Q: The target is a DUF4468 domain-containing protein from Flavobacteriales: MKKAIVFFLLIQVLTTNAQNSIEWDGIYQLQLSDFQSEATQIGSEVSVTSINTASSLDFAFMMNNVEFMFTKNFNSKVNCSFQRDAAYLVAPDTNTANKLLDFARYEFDLSELYARKLRKEIYEQKGTFSDVSFLKVIYDHIQKQYTEEHATAAKSTNLGLETAKLAVLHTEVTKQIQNYPDFCKSCKPPKKKK

The starting design is an 83-residue minibinder: GQKIIEEYMEFPDLNGNPITYNFIPNAQGTPEQTYQRAKKILEKELKEFLEKVKDEKLKKKVRREFEKFLKKLKKKVEKVYAQ

Computed backbone of the complex, before any changes:
């Protein structure tokens, strides 16, 4: 009897997505069920198409002065996540909703690309005597670039309804993430030995 | 355009008092949803910081200052949304 194999598979199916915030991990793909704002509506009575993609790039830390002076690796302090309770989509049918979902998947990956850019920029530019206002300059620069690229993609793909255009942009983002292998959230860039 | 909620705090340095800092975008739902996201992230950072602290008197002071920081952050979130 192979009942033990079936039992183990059933145990893994019992995991739920109860968490509001989904951290980017390169594996999980957003689903329509992740758009949990009450504004979400899919149906023939809807005459408009809209989305709030709810991906966020957050930077936060707490450390003493000595730790701050000698820390260059802030990878774990840059958070890329999706917020279910803020996410909505509005579509007249499931086919349109799935195109908006693909746009949200693109945006989530775009936010990880910019998380990695931020982590790398901090790592390369922070010195022992940098202060918090220096990190503000870096964060503001990265966030502006992220916001501009998001806005351009939203406009040029019509929120992902231009599926061929979105696919090109999404492939490029996925490729660019691979250019930052040392800057995932748990990654540790090599230390300089000189 | 998207507005960024920025708030930071520097305690008087009394043997390792923290520098606390955050950048939180405000584009993610209601002010309460944004505040709760920021709070969860910062509570995780506080936990990690306090695990490195041995002095219970310092821990209590850091917790009190963190509570003041969260009140200030909540007001800042509300102010940014009102713009």
């Amino acid at each position: 009897m192979k009942k033990a194999i079936v039992f183990f598979l059933l145990i893994q199916v019992l995991t739920t997505n109860a968490q509001n915030s989904i951290e980017w991990d390169g594996i999980y793909q957003l689903q329509l069920s992740d758009f949990q704002s009450e504004a979400t509506q899919i149906g023939s009575e809807v005459s408009v198409t809209s989305i709030n993609t709810a991906s966020s790039l957050d930077f936060a830390f707490m450390m003493n002065n000595v730790e701050f002076m000698f820390t260059k690796n802030f990878n774990s302090k840059v958070n890329c996540s999706f917020q279910r309770d803020a996410a909505y989509l509005v579509a007249p049918d499931t086919n349109t909703a799935n195109k908006l979902l693909d746009f949200a998947r693109y945006e989530f990956d775009l936010s990880e690309l910019y998380a990695r850019k931020l982590r790398k920029e901090i790592y390369e530019q922070k010195g022992t005597f940098s202060d918090v206002s220096f990190l503000k300059v870096i964060y503001d620069h990265i966030q502006k670039q992220y916001t501009e690229e998001h806005a351009t993609a939203a406009k040029s793909t019509n929120l992902g309804l231009e599926t061929a255009k979105l696919a090109v942009l999404h492939t490029e983002v996925t490729k660019q993430i691979q250019n930052y292998p040392d800057f995932c959230k748990s990654c540790k860039p090599p230390k300089k030995k000189k | 355009g998207q507005k960024i909620i920025e708030e930071y705090m520097e305690f008087p340095d009394l043997n390792g008092n923290p520098i606390t800092y955050n950048f939180i975008p405000n584009a993610q739902g209601t002010p309460e949803q944004t505040y709760q996201r920021a709070k969860k992230i910062l509570e995780k950072e506080l936990k990690e910081f306090l695990e490195k602290v041995k002095d219970e008197k310092l821990k209590k002071k850091v917790r009190r200052e963190f509570e003041k920081f969260l009140k200030k952050l909540k007001k800042k979130v509300e102010k940014v949304y009102a713009q």

Where do they meet?

A: The binder's second strand pairs with the target strand carrying Phe59, Phe61 and Met63. Its first helix lies across target Asp58, Ala60 and Met62, while its first strand reaches the target helix bearing Lys136, Tyr139 and Gln143. All structures and binding outcomes here are computed predictions, not measurements.

Q: Each step changes the baseline, the best design so far. Does Leu46→Val in the binder weaken the interaction?

A: No, the predicted interaction is essentially unaffected. Either side chain rests on target Met62 from the first helix, and binder Val62 now joins that contact, perhaps offsetting valine's shorter reach. The baseline keeps leucine.

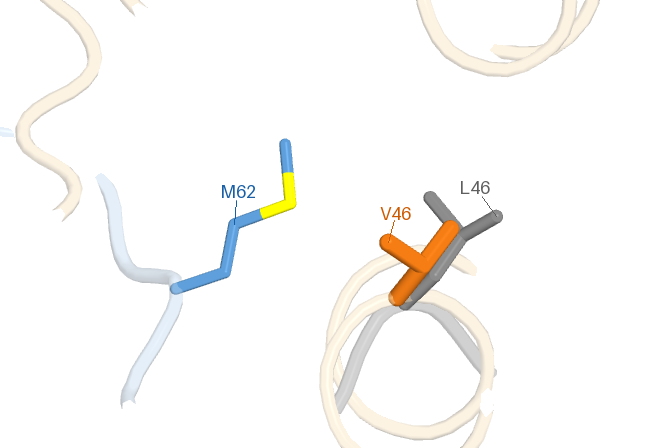
Leu46→Val beside target Met62, with the old side chain gray, the new one orange and target residues blue. Each close-up shows one of several predicted models, with close polar atoms joined by dashes; the text counts only contacts that most of the models share.

Q: Does the Asp13→Arg variant bind more tightly than the baseline?

A: No, it is predicted to bind far less tightly and is dropped. Asp13, in the first strand, has no lasting target contact. With arginine, the binder sits differently, and the new side chain only grazes target Phe59 and Tyr139. These contacts don't explain the shift.

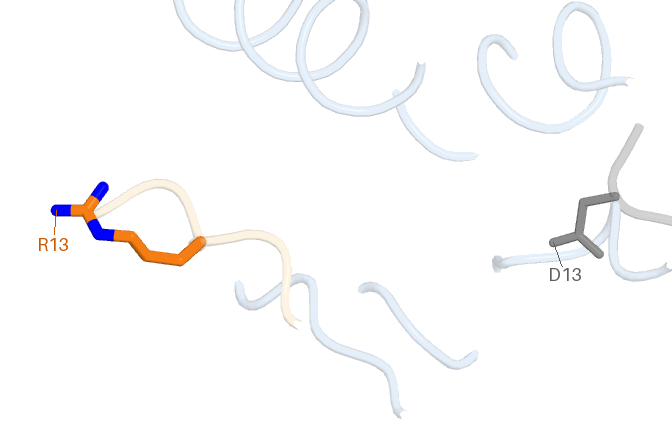
Asp13→Arg, with the old binder laid onto the new pose.

Q: Is Ile4→Gln a gain or a loss for binding?

A: Seemingly neither; the prediction is a wash. Ile4, in the first strand, leans against target Tyr139 and Gln143, whereas glutamine merely brushes them and Asp140. That hydrophobic packing appears dispensable here, though isoleucine stays.

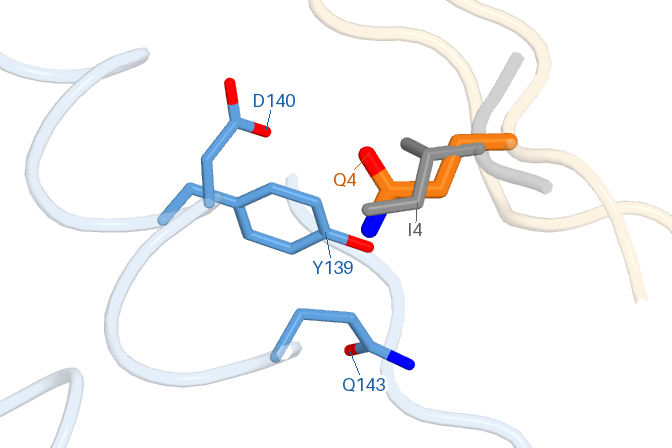
Ile4→Gln with target Tyr139, Asp140 and Gln143.

Q: Claim: Tyr8→Phe with Gly16→Gln makes a better binder than the baseline. Agree or disagree?

A: Disagree; it's computed to be about equal. Neither strand position holds a stable target contact before or after, and neither swap is kept.

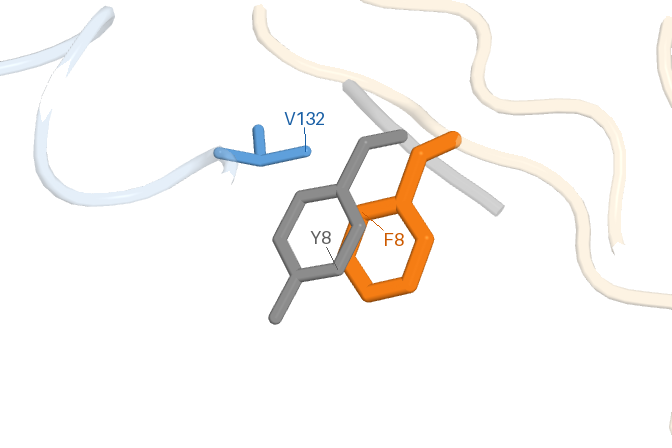
Tyr8→Phe with target Val132.

Q: Judge the Glu6→Lys variant: does binding drop?

A: No, modelled binding holds steady. Glu6, in the first strand, forms a salt bridge with target Lys136. Lysine still lies against that residue, now facing a like charge, but bridges to target Asp140, which may compensate. Binder Tyr21 also loses its packing against target Phe61. The baseline stands.

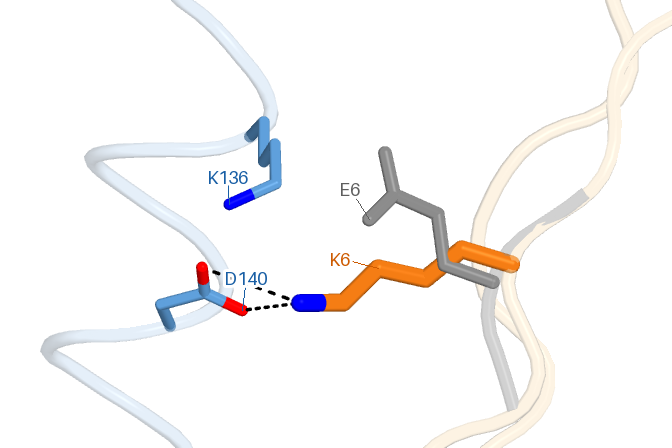
Glu6→Lys with target Lys136 and Asp140.

Q: Should Glu6→Val together with Phe23→Glu be avoided?

A: Yes, predicted binding drops sharply, so both are discarded. Phe23, in the second strand, pairs its backbone with target Phe59 and nestles against Phe59, Lys136 and Tyr139. The variant adopts another pose, where Glu23 has no stable partner and Val6, lacking the salt bridge, just skims target Val132. Replacing a packed ring with a charge is a plausible cause, but this step cannot separate the swaps.

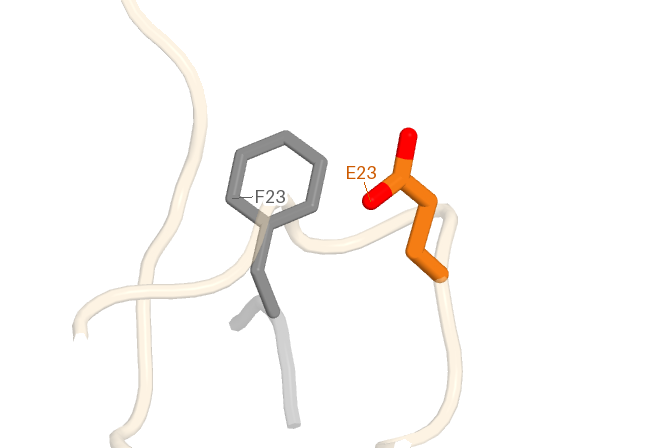
Phe23→Glu, with the old binder laid onto the new pose.

Q: Does Gln2→Val with Tyr21→Ile weaken the interaction?

A: No, the predicted interaction tightens, and this becomes the baseline. Loop residue 2 trades a hydrogen bond to target Gln143 for light contact with Gln143 and Thr147. In the second strand, Tyr21 pairs its backbone with target Phe61 and touches Phe61 and Val132; Ile21 instead meets target Met62, a suitable hydrophobic partner. Binder Ile19 gains contact with target Asn64, and binder Asn26 hydrogen-bonds to the backbone of target Leu57.

The strand appears to slide by one residue, since binder Asn22 now pairs with target Phe61. Neither swap can be credited alone.

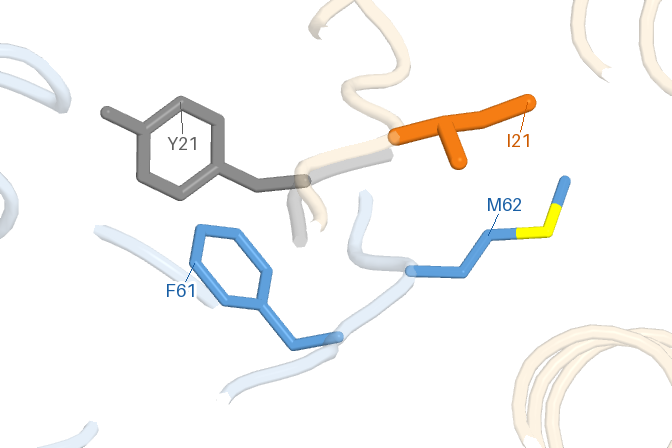
Tyr21→Ile with target Phe61 and Met62, the old binder laid onto the new pose.

Q: Does the Gly29→Pro variant bind more tightly than this baseline?

A: No, far less tightly in the prediction, so glycine stays. In this loop, proline presses against target Ala86, which glycine only grazes, and binder Gln33 joins it. But binder Asn22 loses its backbone pairing with target Phe61, and binder Ile19 and Gln28 come off target Asn64 and Ala54, respectively. Proline's restricted backbone may pull the adjoining strand out of line.

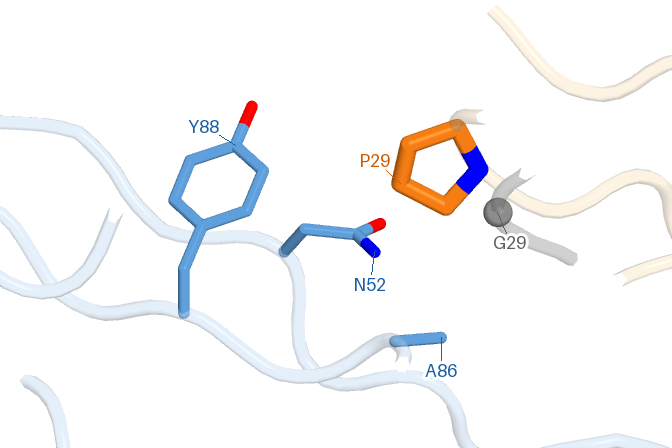
Gly29→Pro with target Asn52, Ala86 and Tyr88.

Q: Is Asn26→Trp a gain or a loss?

A: Seemingly neither, as modelled. From the second strand, tryptophan spreads over target Ser55, Ser56, Leu57 and Tyr146 and hydrogen-bonds to Tyr139. However, asparagine's bond to the Leu57 backbone disappears, and binder Arg37 leaves target Ser56. The changes may cancel, and asparagine remains.

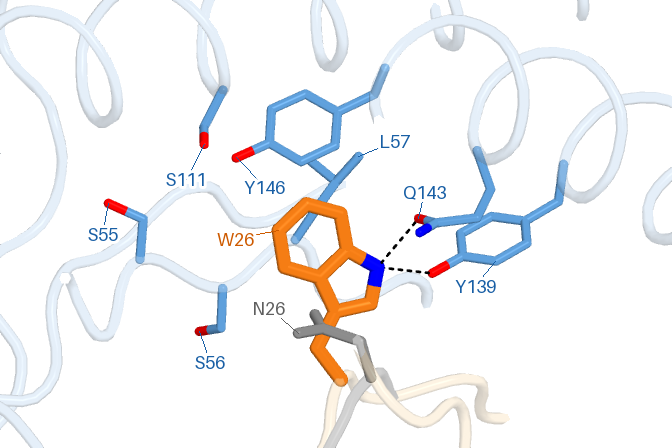
Asn26→Trp with target residues including Ser55, Ser56, Leu57, Tyr139 and Tyr146.

Q: Claim: the Glu6→Asn variant binds better than the baseline. Agree or disagree?

A: Disagree; expected binding is about equal, and Glu6 stays. Asparagine keeps the contact with target Lys136 without the salt bridge. Like the lysine variant, this suggests the bridge contributes little.

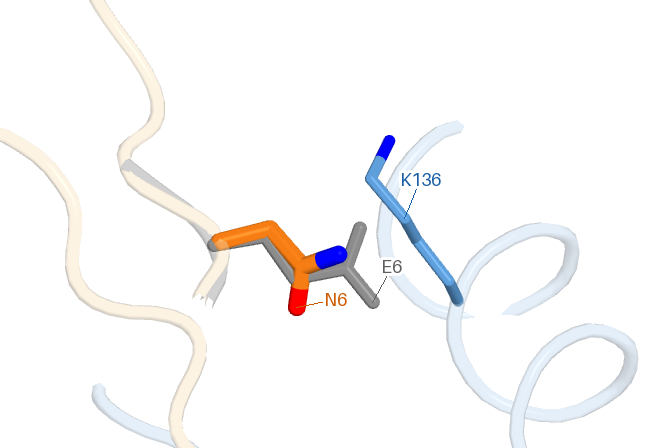
Glu6→Asn with target Lys136.

Q: Judge Phe23→Tyr: does binding drop?

A: No, it is predicted to hold steady. In this baseline, Phe23 lies over target Asp58, Phe59 and Ala60. Tyrosine gives up Phe59, keeps the others and adds a hydrogen bond to Asp58. Either ring seems to fit, and phenylalanine carries on.

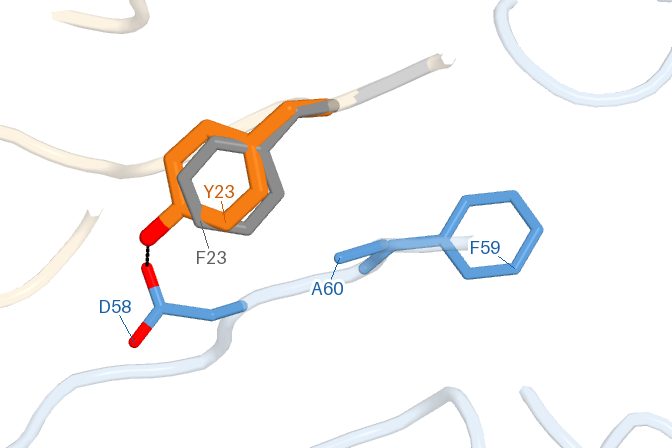
Phe23→Tyr with target Asp58, Phe59 and Ala60.

Q: Should Phe49→Ala be avoided?

A: Yes, computed binding falls steeply, so Phe49 stays. Its ring reaches from the first helix across target Met62, Met63 and Asn64, while alanine reaches only Met62. Binder Ile19, Phe23 and Asn26 also lose contacts, although binder Gln33 and Arg37 gain some. The large side chain probably helps seat helix and strand together.

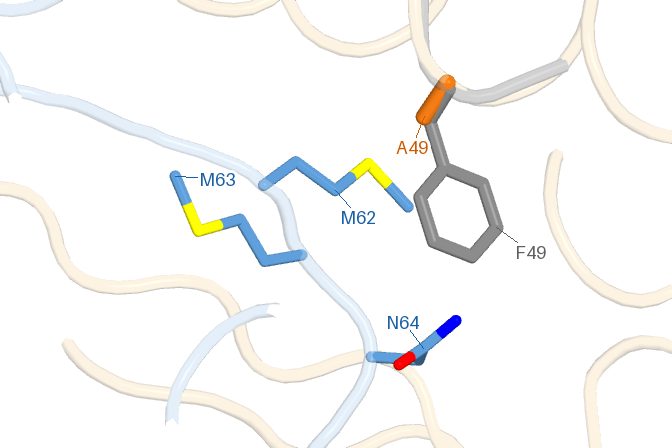
Phe49→Ala with target Met62, Met63 and Asn64.

Q: Does Pro18→Leu weaken the interaction?

A: No, the modelled interaction is essentially unchanged. Leucine loses proline's packing against target Asn65 but preserves the backbone hydrogen bond to it. Further along the second strand, Ile24 gains contact with target Phe59. The swap is not carried forward.

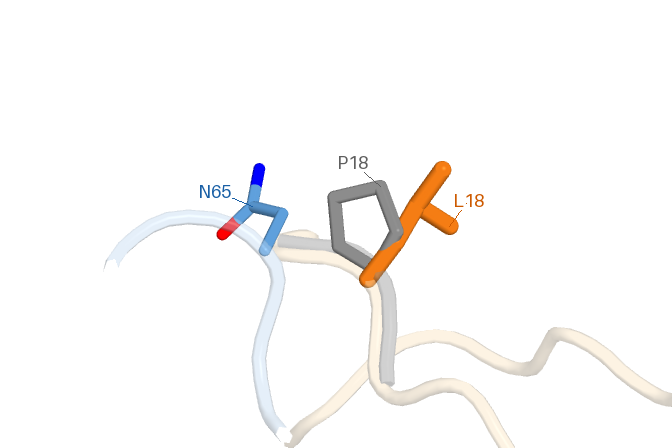
Pro18→Leu with target Asn65.

Q: Does the Glu45→Trp variant bind more tightly than the baseline?

A: No, it is expected to bind far less tightly and is set aside. Glu45, in the first helix, sits against target Ala60, Phe61 and Lys77, forming a salt bridge with the lysine. Tryptophan keeps those neighbours and hydrogen-bonds to the Ala60 backbone, but cannot pair with the charge. Strand contacts also rearrange, with binder Ile19 moving from target Asn64 to Met62. Lost charge, added bulk or both could be responsible.

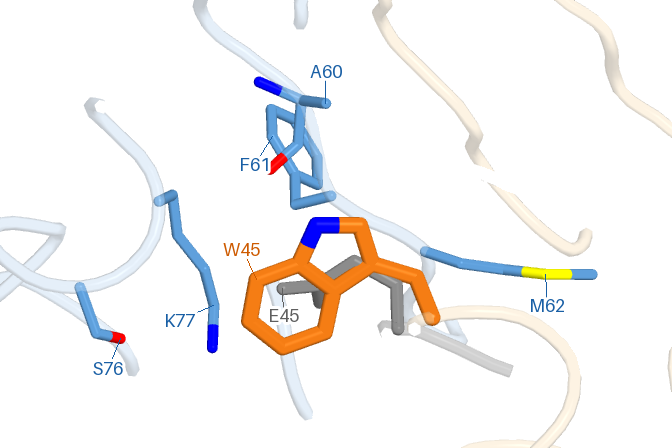
Glu45→Trp with target Ala60, Phe61, Met62, Ser76 and Lys77.

Q: Is Pro25→Gly a gain or a loss?

A: Seemingly a gain in predicted binding, and it enters the baseline. Proline only brushes target Asp58 and Tyr139, and glycine does likewise, adding Leu57. However, neighbouring binder Asn26 gains hydrogen bonds to the target Ser55 backbone and, through its own backbone, to target Tyr139. Binder Phe11 also reaches target Met62. Removing proline's constraint may let the second strand settle against the target.

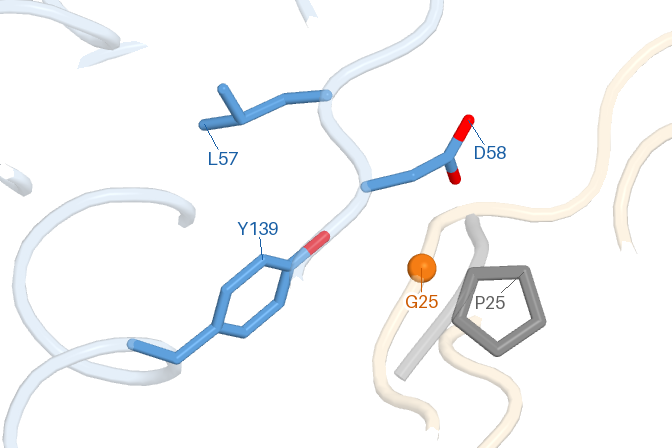
Pro25→Gly with target Leu57, Asp58 and Tyr139.

Q: Claim: Glu48→Val with Lys52→Arg improves on the baseline. Agree or disagree?

A: Disagree; the prediction is about equal, and neither is kept. In the first helix, valine loses Glu48's salt bridge to target Lys77, while arginine preserves Lys52's bridge to target Glu67. The Glu48 bridge seems expendable, at least in this combination.

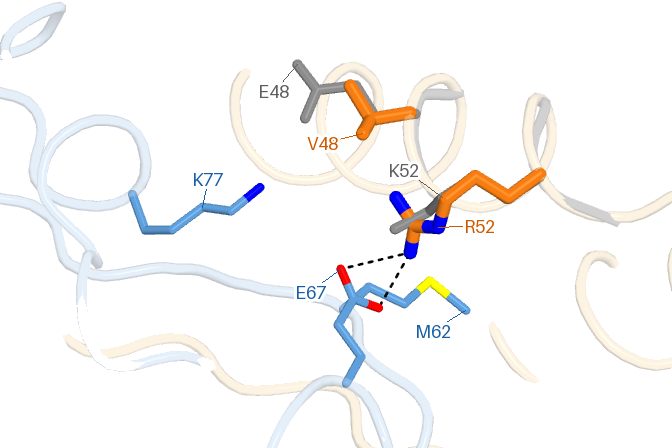
Lys52→Arg and Glu48→Val with target Met62, Glu67 and Lys77.

Q: Judge Phe66→Leu: does binding drop?

A: No, computed binding holds steady. From the second helix, leucine settles against target Met62, which phenylalanine scarcely reaches, but binder Phe11 loses its contact there. One hydrophobic contact appears to replace another, and the baseline stands.

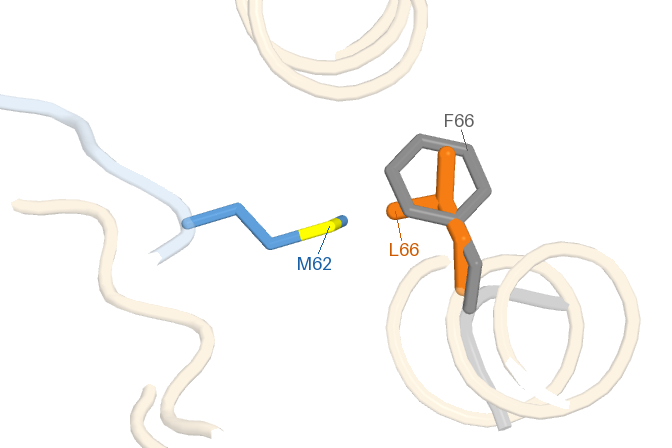
Phe66→Leu with target Met62.

Q: Which design ranks best overall?

A: The one carrying Gln2→Val, Tyr21→Ile and Pro25→Gly: GVKIIEEYMEFPDLNGNPITINFIGNAQGTPEQTYQRAKKILEKELKEFLEKVKDEKLKKKVRREFEKFLKKLKKKVEKVYAQ

It is predicted to bind far better than the start, with a confidently modelled interface.

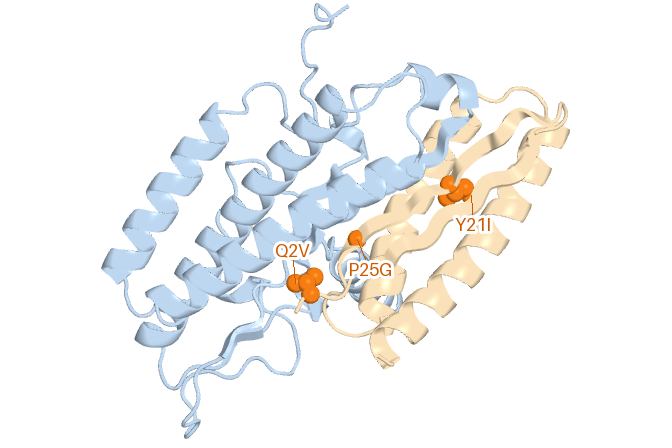
The final complex, with the target pale blue, the binder pale orange and side chains that differ from the start as orange spheres.

Q: What does this target want from a binder?

A: The predictions favor a strand paired along the target's own, with binder residues 18, 20, 22 and 24 bonding to the backbones of target Asn65, Met63, Phe61 and Phe59. They prefer glycine to proline at binder positions 25 and 29, and accept phenylalanine or tyrosine at 23.

Around target Met62, they favor a hydrophobic cluster: a large side chain such as phenylalanine at binder position 49, leucine or valine at 46, and isoleucine at 21, whose benefit is seen only alongside Val2. Glutamate suits position 45, opposite target Lys77, whereas the salt bridges from binder positions 6 and 48 appear optional.

They argue against alanine at 49, tryptophan at 45, proline at 29, and Glu23 combined with Val6. They also disfavor arginine at 13, so even a binder position with no lasting target contact is not automatically safe to change.